# Reading a nanobody interface on an Acinetobacter protein

A tryptophan, the bulkiest of the amino acids, sits in a helix of our target, just beyond a loop carrying phenylalanine and isoleucine. The target is a DUF3828 domain-containing protein from Acinetobacter, and the binder is a nanobody, with three variable loops (CDR1, CDR2 and CDR3) on a supporting framework. What should it present to such a site?

Target sequence: MKLIIFICALFAVSNSFAESNPSFEDQYYRLLTKYIEAQTQGSDVYRYSDGSEVTNPADKIKIQAERDCKTWRANKAFTAHIVDNFKAYEASKDKPFFIKASKAEWTKDLKDLDDKLNNSENSCQ

Starting nanobody: QLQLVESGGGLVQAGGSMRLSCAASRNIANYFSGWHRQAPGKQRELVAKILEGVTPYADSVKGRFTISRDNTKNTVYLQMNSLKVEDTAVYYCAANRYNYETYYWGQGTQVTVSS

Predicted starting complex, target first:
């Protein structure tokens, strides 16, 4: 509930002040939220599909590997949005709630994420 | 390299309030920060996380707990209101730098809610 209220307030402020790039900023926050949620969704709690708690260490490793892939995909979607729309990002980056980094840093992060997702040892599909 | 120290835990009656603090040894502006908890005999679970203005909460604490951060003091807070016996746990501060997998953990602070 409180998270929704904060998001609504930020969206309302964006609409009232400028329409220079509302679709970029809306998508930025949507993708960032999905990335944060992927990192936090049951990250410390391991359960089988029937809801029972996992106690086997090997099963925890497998479940964590699947969570890592989900997190890398969400991070890639977020990071690619910034790289693909870098002029809009530069115009917005001094606003509250923006992660600040250079184009070179975002581009390197995107390549590192692609490398992780394409690495056959990580089994990300 | 990053050290996290929790404080503010203790004994509180059900319905009461308590505020936890987590002091970081370095600037944490580019860190996801949060609180996790572990009740006796249970796995550790996420309570709340914060990066900038995005603050996801566990369903069990929504409307009762508020996470906040003061970057000038390198401190993360958890305000806990309307406490329930099932909130009894060791509460851990956690942080991980944006785009890095390594988590830093505090040593934990006990919160005990008595009926």
């Amino acid at each position: 509930m409180k998270l929704i209220i904060f998001i609504c307030a930020l969206f309302a402020v964006s609409n009232s002040f400028a329409e220079s790039n509302p679709s970029f900023e809306d998508q930025y926050y949507r993708l960032l939220t999905k990335y944060i949620e992927a990192q936090t969704q049951g990250s410390d709690v391991y359960r089988y599909s029937d809801g029972s708690e996992v106690t086997n260490p090997a099963d925890k490793i497998k479940i964590q590997a699947e969570r890592d892939c989900k997190t890398w995909r969400a991070n890639k979607a977020f990071t690619a949005h910034i790289v693909d729309n870098f002029k809009a990002y530069e115009a917005s980056k001094d606003k509250p709630f923006f992660i600040k980094a250079s184009k070179a840093e975002w581009t390197k992060d995107l390549k590192d994420l692609d490398d992780k997702l394409n690495n056959s040892e990580n089994s990300c599909q | 390299q990053l050290q996290l120290v929790e404080s503010g835990g203790g004994l509180v009656q059900a319905g009461g309030s308590m505020r936890l603090s987590c002091a970081a040894s370095r600037n944490i502006a580019n860190y996801f920060s949060g609180w996790h908890r572990q009740a006796p005999g249970k796995q550790r679970e996420l309570v709340a996380k914060i990066l900038e203005g995005v603050t996801p909460y566990a369903d069990s604490v929504k409307g009762r707990f508020t996470i906040s951060r003061d970057n000038t003091k390198n401190t993360v807070y958890l305000q806990m209101n309307s406490l329930k016996v099932e909130d009894t746990a060791v509460y851990y501060c956690a942080a991980n730098r944006y785009n890095y997998e390594t988590y830093y953990w505090g040593q934990g602070t006990q919160v005990t809610v008595s009926s």

However reasonable they look, the structures and binding effects here are computed, not measured. Numbering runs sequentially along each chain and follows no antibody scheme. Every edit is to the nanobody, and each design is compared with the working design, the best one so far.

## Glycine 53 to glutamate, tyrosine 98 to alanine

What happens if CDR2 gains an acid while CDR3 gives up a ring?

Prediction: The pair is predicted to diminish binding. Neither this design nor the start can be placed reliably on the target, so contacts cannot tell us why.

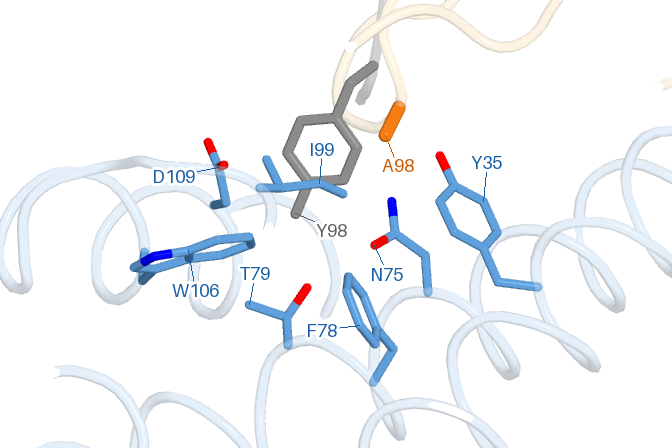
Tyrosine 98 to alanine, with the old side chain gray, the new one orange, and target residues including Tyr35, Ile99 and Trp106 blue. Dashes in these pictures mark polar contacts in a single prediction; the discussion ignores those that don't recur across predictions.

## Asparagine 99 to valine

How does a branched hydrocarbon fare in place of this CDR3 amide?

Prediction: It underperforms in silico. Valine cannot form side-chain hydrogen bonds, but without a dependable complex we cannot say whether that matters.

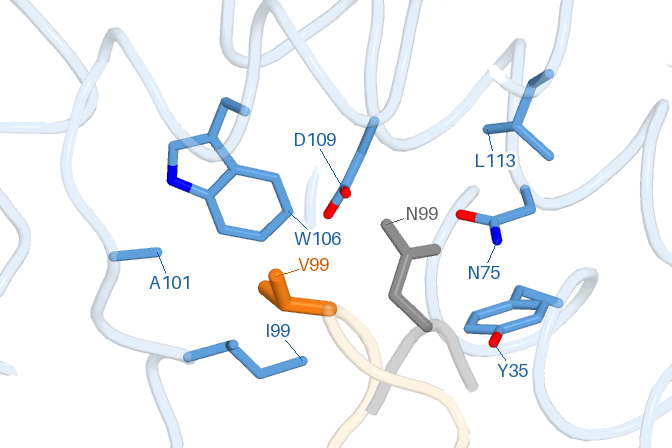
Asparagine 99 to valine, near target Asn75, Trp106 and Asp109.

## Valine 54 to threonine

What if this CDR2 side chain keeps its shape but trades a methyl for a hydroxyl?

Prediction: The calculation disfavors the edit. The binding geometry remains too uncertain to explain this, and the start stays our working design.

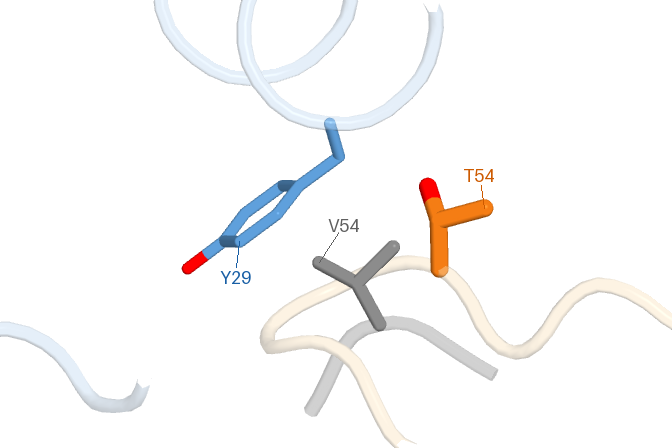
Valine 54 to threonine beside target Tyr29, with the old binder laid onto the new pose.

## Tyrosine 100 to glycine

What comes of removing this CDR3 side chain altogether?

Prediction: The edit is predicted to boost binding greatly, and we carry it forward. The nanobody now takes a well-defined position, yet its Gly100 makes no lasting contact with the target. Perhaps the tyrosine gets in the way, or glycine's flexible backbone lets the neighboring residues settle.

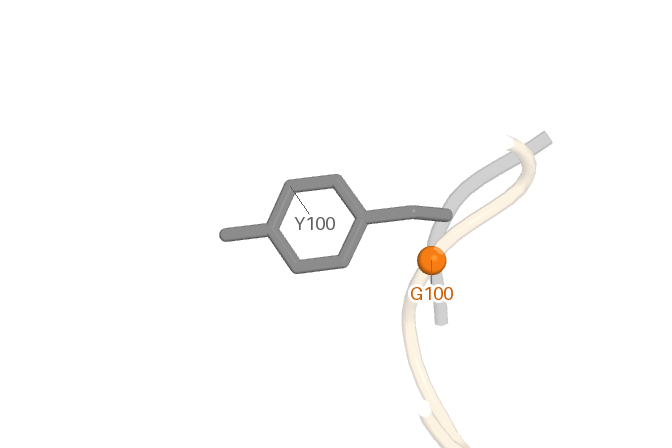
Tyrosine 100 to glycine, with no target residue near enough to draw.

## Phenylalanine 32 to valine, valine 54 to methionine, asparagine 99 to leucine

What do you expect from a new aliphatic side chain in each CDR?

Prediction: This design is predicted to bind far worse. In the working design, Phe32 lies against target Leu32, Tyr35, Ile36 and Gln39; Val54 against target Leu32, Thr33 and Ile36; and Asn99 hydrogen-bonds to target Asp109. The edited nanobody has no reliable placement, and we cannot single out a cause.

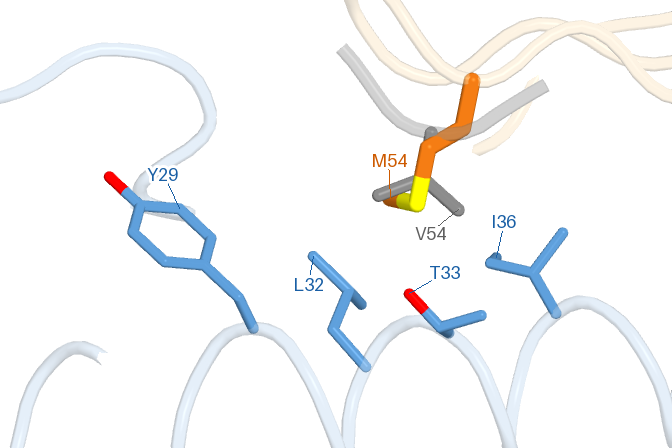
Valine 54 to methionine, among target Tyr29, Leu32, Thr33 and Ile36.

## Isoleucine 50 to leucine, tyrosine 98 to asparagine

How does an isomer swap in CDR2 combine with a small amide in CDR3?

Prediction: The combination is strongly disfavored by the calculation. Ile50 only grazes target Ile36, whereas Leu50 meets target Phe97. Tyr98 rests on target Ile99 and Trp106, its backbone hydrogen-bonded to target Tyr35. Asn98 keeps the tryptophan contact and bonds to target Tyr35, Asn75 and Thr79, but leaves the isoleucine.

The whole nanobody shifts, taking its Phe32 off target Leu32 and Ile36. The new hydrogen bonds apparently do not make up for the disturbed packing.

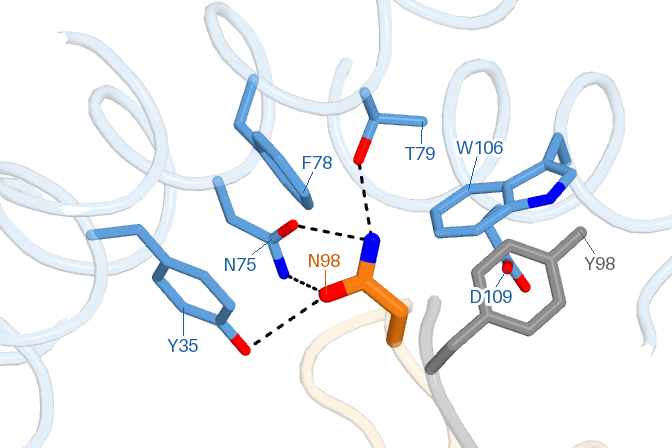
Tyrosine 98 to asparagine near target Tyr35, Asn75, Thr79 and Trp106, with the old binder laid onto the new pose.

## Phenylalanine 32 to valine, leucine 51 to tryptophan, glycine 53 to tyrosine

Suppose CDR1 loses a ring and CDR2 gains two aromatic residues. Which way does it go?

Prediction: The set is predicted to be deleterious. Val32 keeps target Ile36 and adds a backbone hydrogen bond to target Gln41. Trp51 extends leucine's contact with target Ile99 to Leu32 and Ile36, and Tyr53 engages target Tyr29, Thr33 and Phe97, where glycine only brushes Phe97. Elsewhere, binder Asn30 loses its bond to the backbone of target Lys100, and binder Arg44 its salt bridge to target Asp44. Those losses may outweigh the local gains.

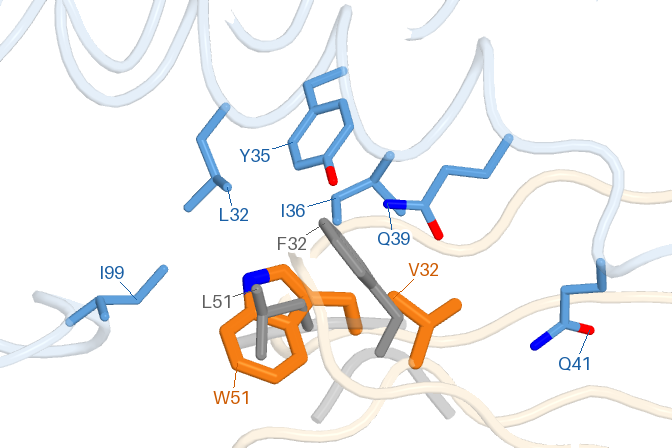
Phenylalanine 32 to valine and leucine 51 to tryptophan, with target Leu32, Ile36, Gln41 and Ile99.

## Asparagine 30 to aspartate, phenylalanine 32 to valine, leucine 51 to valine

And if that valine comes with a CDR1 acid and a shorter CDR2 side chain?

Prediction: The design underperforms in silico. Val32 again bonds to target Gln41, but Asp30 gives up the backbone of target Lys100, possibly because aspartate lacks asparagine's hydrogen-bond donor. Val51 touches target Ile36 instead of Ile99, and binder Lys49 and Asn96 lose hydrogen bonds to target Gln39.

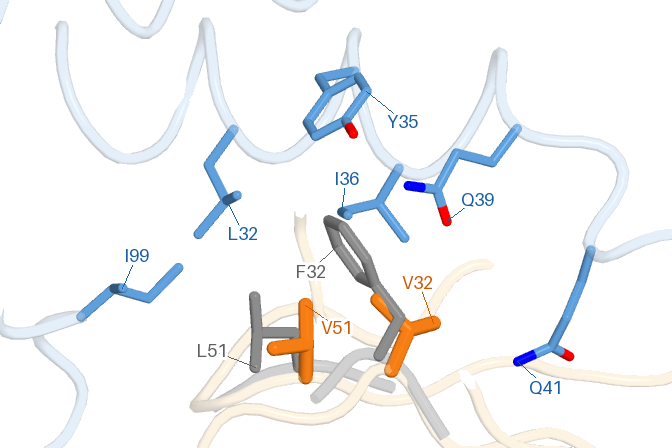
Phenylalanine 32 to valine and leucine 51 to valine, with target Ile36, Gln39, Gln41 and Ile99.

## Glutamate 52 to arginine, tyrosine 98 to histidine

What follows from a reversed charge in CDR2 and a smaller ring in CDR3?

Prediction: These edits are predicted to diminish binding sharply. Glu52 lies against target Phe97 and bonds to its backbone, while Tyr98 spans target Ile99 and Trp106. With both replaced, no trustworthy complex emerges, and either edit could be responsible.

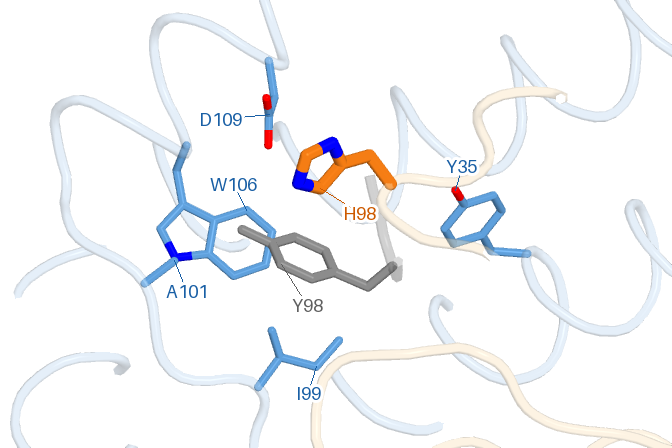
Tyrosine 98 to histidine, laid onto the earlier pose beside target Tyr35, Ile99 and Trp106.

## Phenylalanine 32 to valine, glutamate 52 to valine

What about valine at both of these positions, in CDR1 and CDR2?

Prediction: The pair is favored by the calculation and enters the working design. Val32 trades the ring's broad packing for a backbone hydrogen bond to target Gln41. Val52 stays against target Phe97 without glutamate's hydrogen bond. Binder His36 gains a bond to target Gln41, and binder Leu51 and Tyr103 reach target Ile36 and Gly42 respectively, although the salt bridge to target Asp44 and a bond to target Gln39 go.

A closer fit around target Gln41 may explain the gain. Since Val32 also appears in disfavored designs, the credit belongs to the pair.

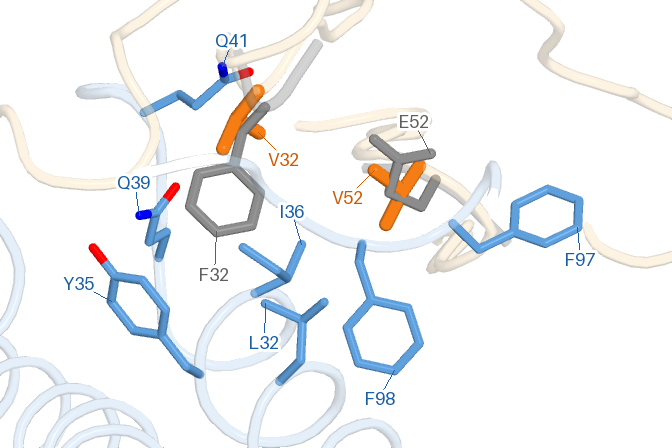
Phenylalanine 32 to valine and glutamate 52 to valine, with target Ile36, Gln39, Gln41 and Phe97.

## Tyrosine 98 to valine

What does a compact hydrophobic residue do at this CDR3 position?

Prediction: The nanobody is predicted to bind worse. Valine retains target Ile99 but loses Trp106 and the hydrogen bond to Tyr35. This lone edit suggests that tyrosine's value lies partly in reaching both hydrophobic partners at once.

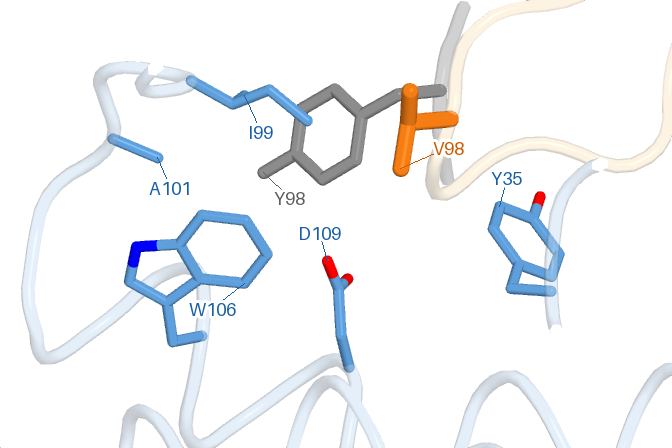
Tyrosine 98 to valine, facing target Tyr35, Ile99 and Trp106.

## Alanine 94 to tyrosine, asparagine 96 to tyrosine

How does the interface respond to two tyrosines early in CDR3?

Prediction: The design underperforms badly in silico. Ala94 skims target Gln41, and Asn96 hydrogen-bonds to it. Tyr94 finds no steady partner, while Tyr96 turns to target Gln39. Binder Val32 and His36 also lose their bonds to target Gln41, so the added bulk probably disrupts the fit around that glutamine.

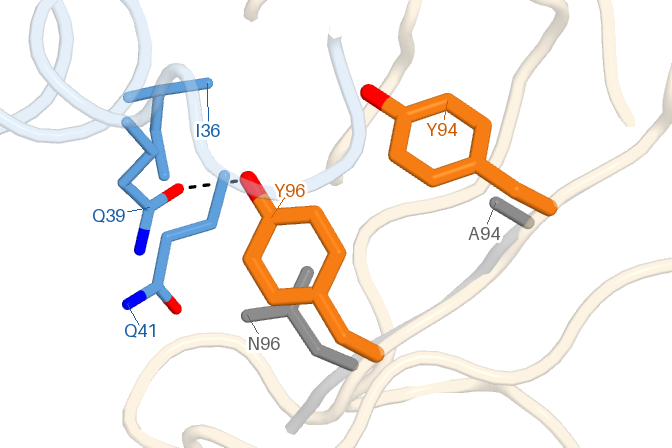
Alanine 94 to tyrosine and asparagine 96 to tyrosine, near target Ile36, Gln39 and Gln41.

## Valine 32 to proline, asparagine 96 to aspartate, tyrosine 103 to arginine

What if CDR1 takes a proline and CDR3 two opposite charges?

Prediction: The trio is predicted to be highly deleterious. All three original residues contact target Gln41, and their replacement leaves the complex undefined. Proline has no backbone NH and aspartate no amide donor, so lost hydrogen bonds are a plausible cause, though no edit is isolated.

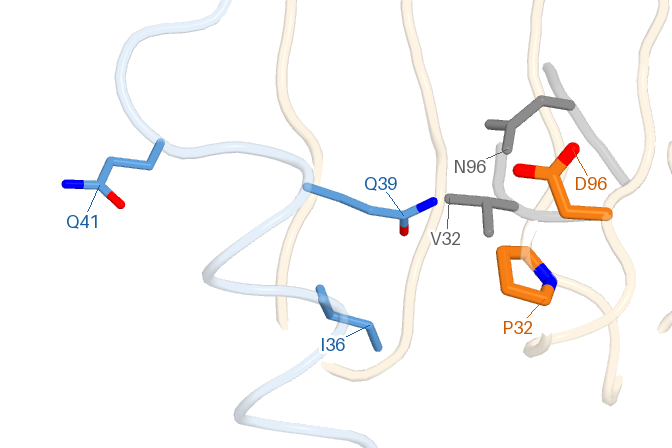
Valine 32 to proline and asparagine 96 to aspartate, near target Ile36, Gln39 and Gln41.

## Lysine 49 to glutamine, tyrosine 98 to serine, tyrosine 103 to histidine

Where do we land after removing a CDR2 charge and shrinking two CDR3 side chains?

Prediction: The calculation heavily disfavors this design. Lys49 bonds to the target backbone at Ile36 and Gln39, Tyr98 covers target Ile99 and Trp106, and Tyr103 lies over target Gln41 and Gly42. The variant cannot be positioned with confidence, perhaps because several supports change together.

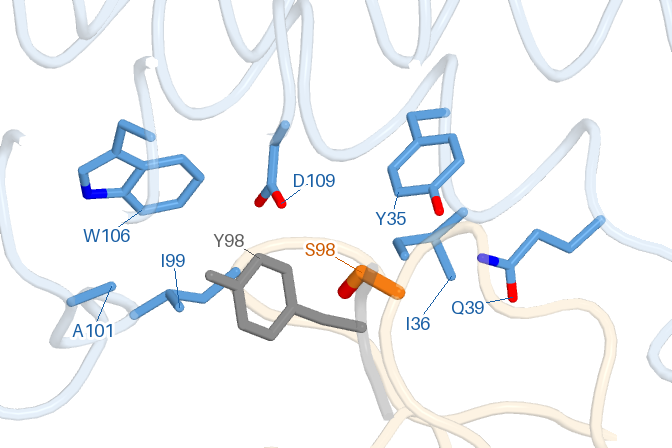
Tyrosine 98 to serine, laid onto the earlier pose near target Tyr35, Ile99 and Trp106.

## Asparagine 99 to histidine

Both side chains can donate and accept hydrogen bonds, so what does this CDR3 exchange do?

Prediction: It is predicted to diminish binding greatly. Histidine still touches target Asp109 but lacks asparagine's hydrogen bond to it. Binder Val32, His36 and Asn96 also let go of target Gln41. With valine disfavored here too, the small amide seems to supply a geometry on which other contacts depend.

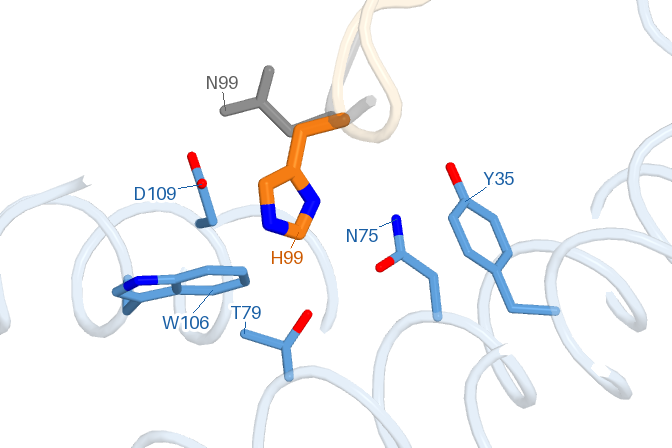
Asparagine 99 to histidine, with target Asn75, Trp106 and Asp109.

## Tyrosine 98 to leucine

Leucine reaches farther than valine. How does it fare at this CDR3 position?

Prediction: This design is predicted to bind much worse than the working design. Leucine contacts target Tyr35 and Ile99 but misses Trp106, and the backbone hydrogen bond to Tyr35 disappears. The nanobody shifts and loses hydrogen bonds to target Gln41. Hydrophobicity alone appears insufficient, and tyrosine's long, flat shape may help orient the binder.

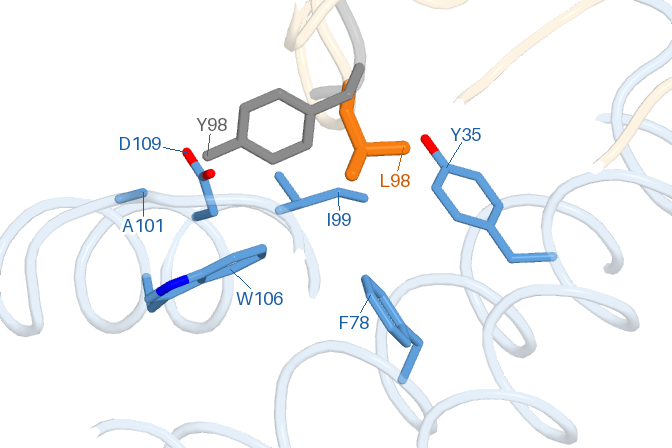
Tyrosine 98 to leucine, among target Tyr35, Phe78, Ile99 and Trp106.

## Valine 54 to serine

What happens when this CDR2 residue becomes smaller and polar?

Prediction: Serine is predicted to be strongly deleterious. Valine nestles against target Leu32, Thr33 and Ile36, whereas the serine design has no dependable placement. Threonine is also disfavored, which suggests that this helix face prefers a nonpolar partner.

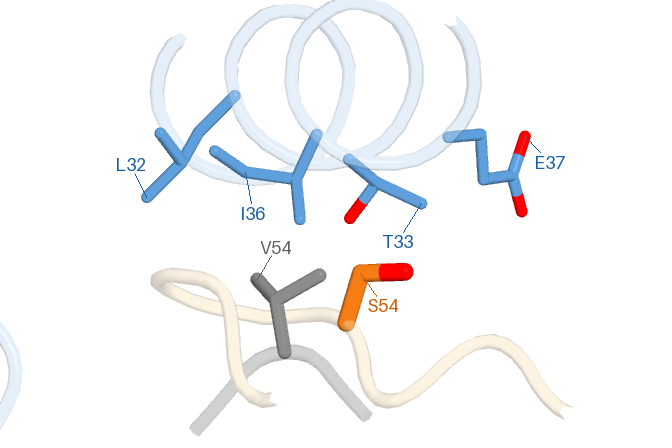
Valine 54 to serine, laid onto the earlier pose beside target Leu32, Thr33 and Ile36.

## Valine 52 to glycine, proline 56 to tyrosine, glutamate 101 to aspartate

What results from redistributing bulk in CDR2 and shortening a CDR3 acid?

Prediction: The design outperforms in silico and becomes the working design. Where Val52 presses on target Phe97, Gly52 only brushes target Tyr29, Leu32 and Phe97. Tyr56 keeps proline's contact with target Glu37 but not Ile36. Asp101 preserves the salt bridge to target Lys116 and drops the hydrogen bond to target Trp72.

These local changes do not explain the gain. It may arise in the framework, where binder Arg44 regains its salt bridge to target Asp44 and adds a backbone-to-backbone hydrogen bond, but no single edit can claim that.

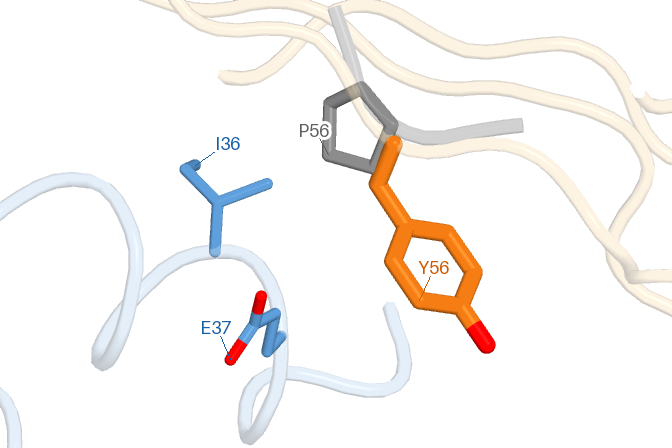
Proline 56 to tyrosine, beside target Ile36 and Glu37.

## Serine 33 to histidine, glycine 52 to methionine, tyrosine 103 to phenylalanine

What if CDR1 and CDR2 gain bulk while CDR3 sheds a hydroxyl?

Prediction: The set is strongly disfavored by the calculation and is not kept. Met52 adds packing against target Phe97 and Ile99, and Phe103 keeps tyrosine's contacts with target Gln41 and Gly42. However, His33 loses serine's light touch on target Gln41, and binder Val32 and His36 lose their bonds to it. Disturbance there again seems costly, whichever edit causes it.

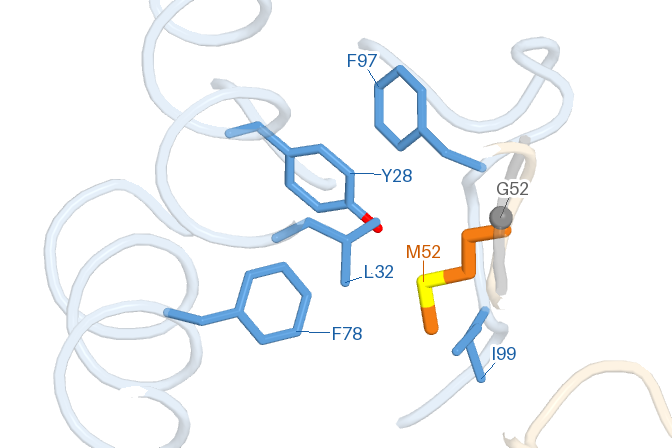
Glycine 52 to methionine, among target Leu32, Phe78, Phe97 and Ile99.

## What does this target want?

The best design in the series is predicted to bind far better than the start. It carries phenylalanine 32 to valine, glutamate 52 to glycine, proline 56 to tyrosine, tyrosine 100 to glycine and glutamate 101 to aspartate.

Its sequence: QLQLVESGGGLVQAGGSMRLSCAASRNIANYVSGWHRQAPGKQRELVAKILGGVTYYADSVKGRFTISRDNTKNTVYLQMNSLKVEDTAVYYCAANRYNGDTYYWGQGTQVTVSS

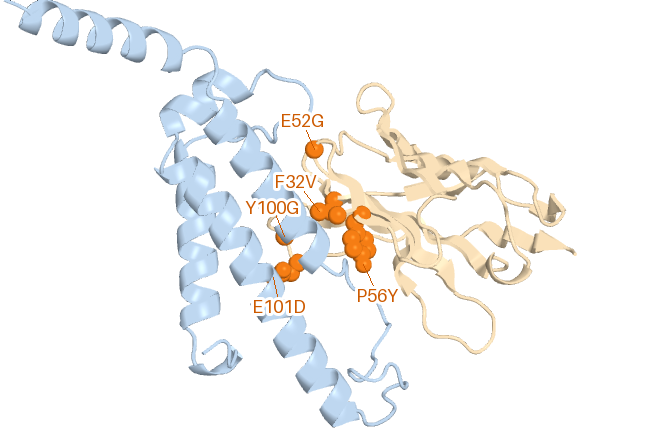
The whole final complex, with the target pale blue, the binder pale orange and side chains that differ from the start as orange spheres.

Around target Gln39 and Gln41, the predictions favor a close polar fit. Binder His36, Lys49, Asn96 and the backbones of Val32 and Ala94 supply the hydrogen bonds, with the ring of Tyr103 alongside. Designs that break bonds to target Gln41 repeatedly fall far behind.

In CDR3, the predictions favor tyrosine at 98, spanning target Ile99 and Trp106; asparagine at 99, bonded to target Asp109; and glycine over tyrosine at 100. In CDR2, they favor nonpolar valine at 54 against the target helix bearing Leu32 and Ile36, where binder Leu51 also rests. Single edits support the choices at 54, 98, 99 and 100. The evidence is less direct for the salt bridges from binder Arg44 to target Asp44 and from binder Asp101 to target Lys116.

The calculations argue against a hydroxyl at binder position 54, smaller residues at 98 and, more tentatively, added bulk at 33, 94 and 96. They favor judging each edit by the whole interface, because new contacts in one place can come with losses in another.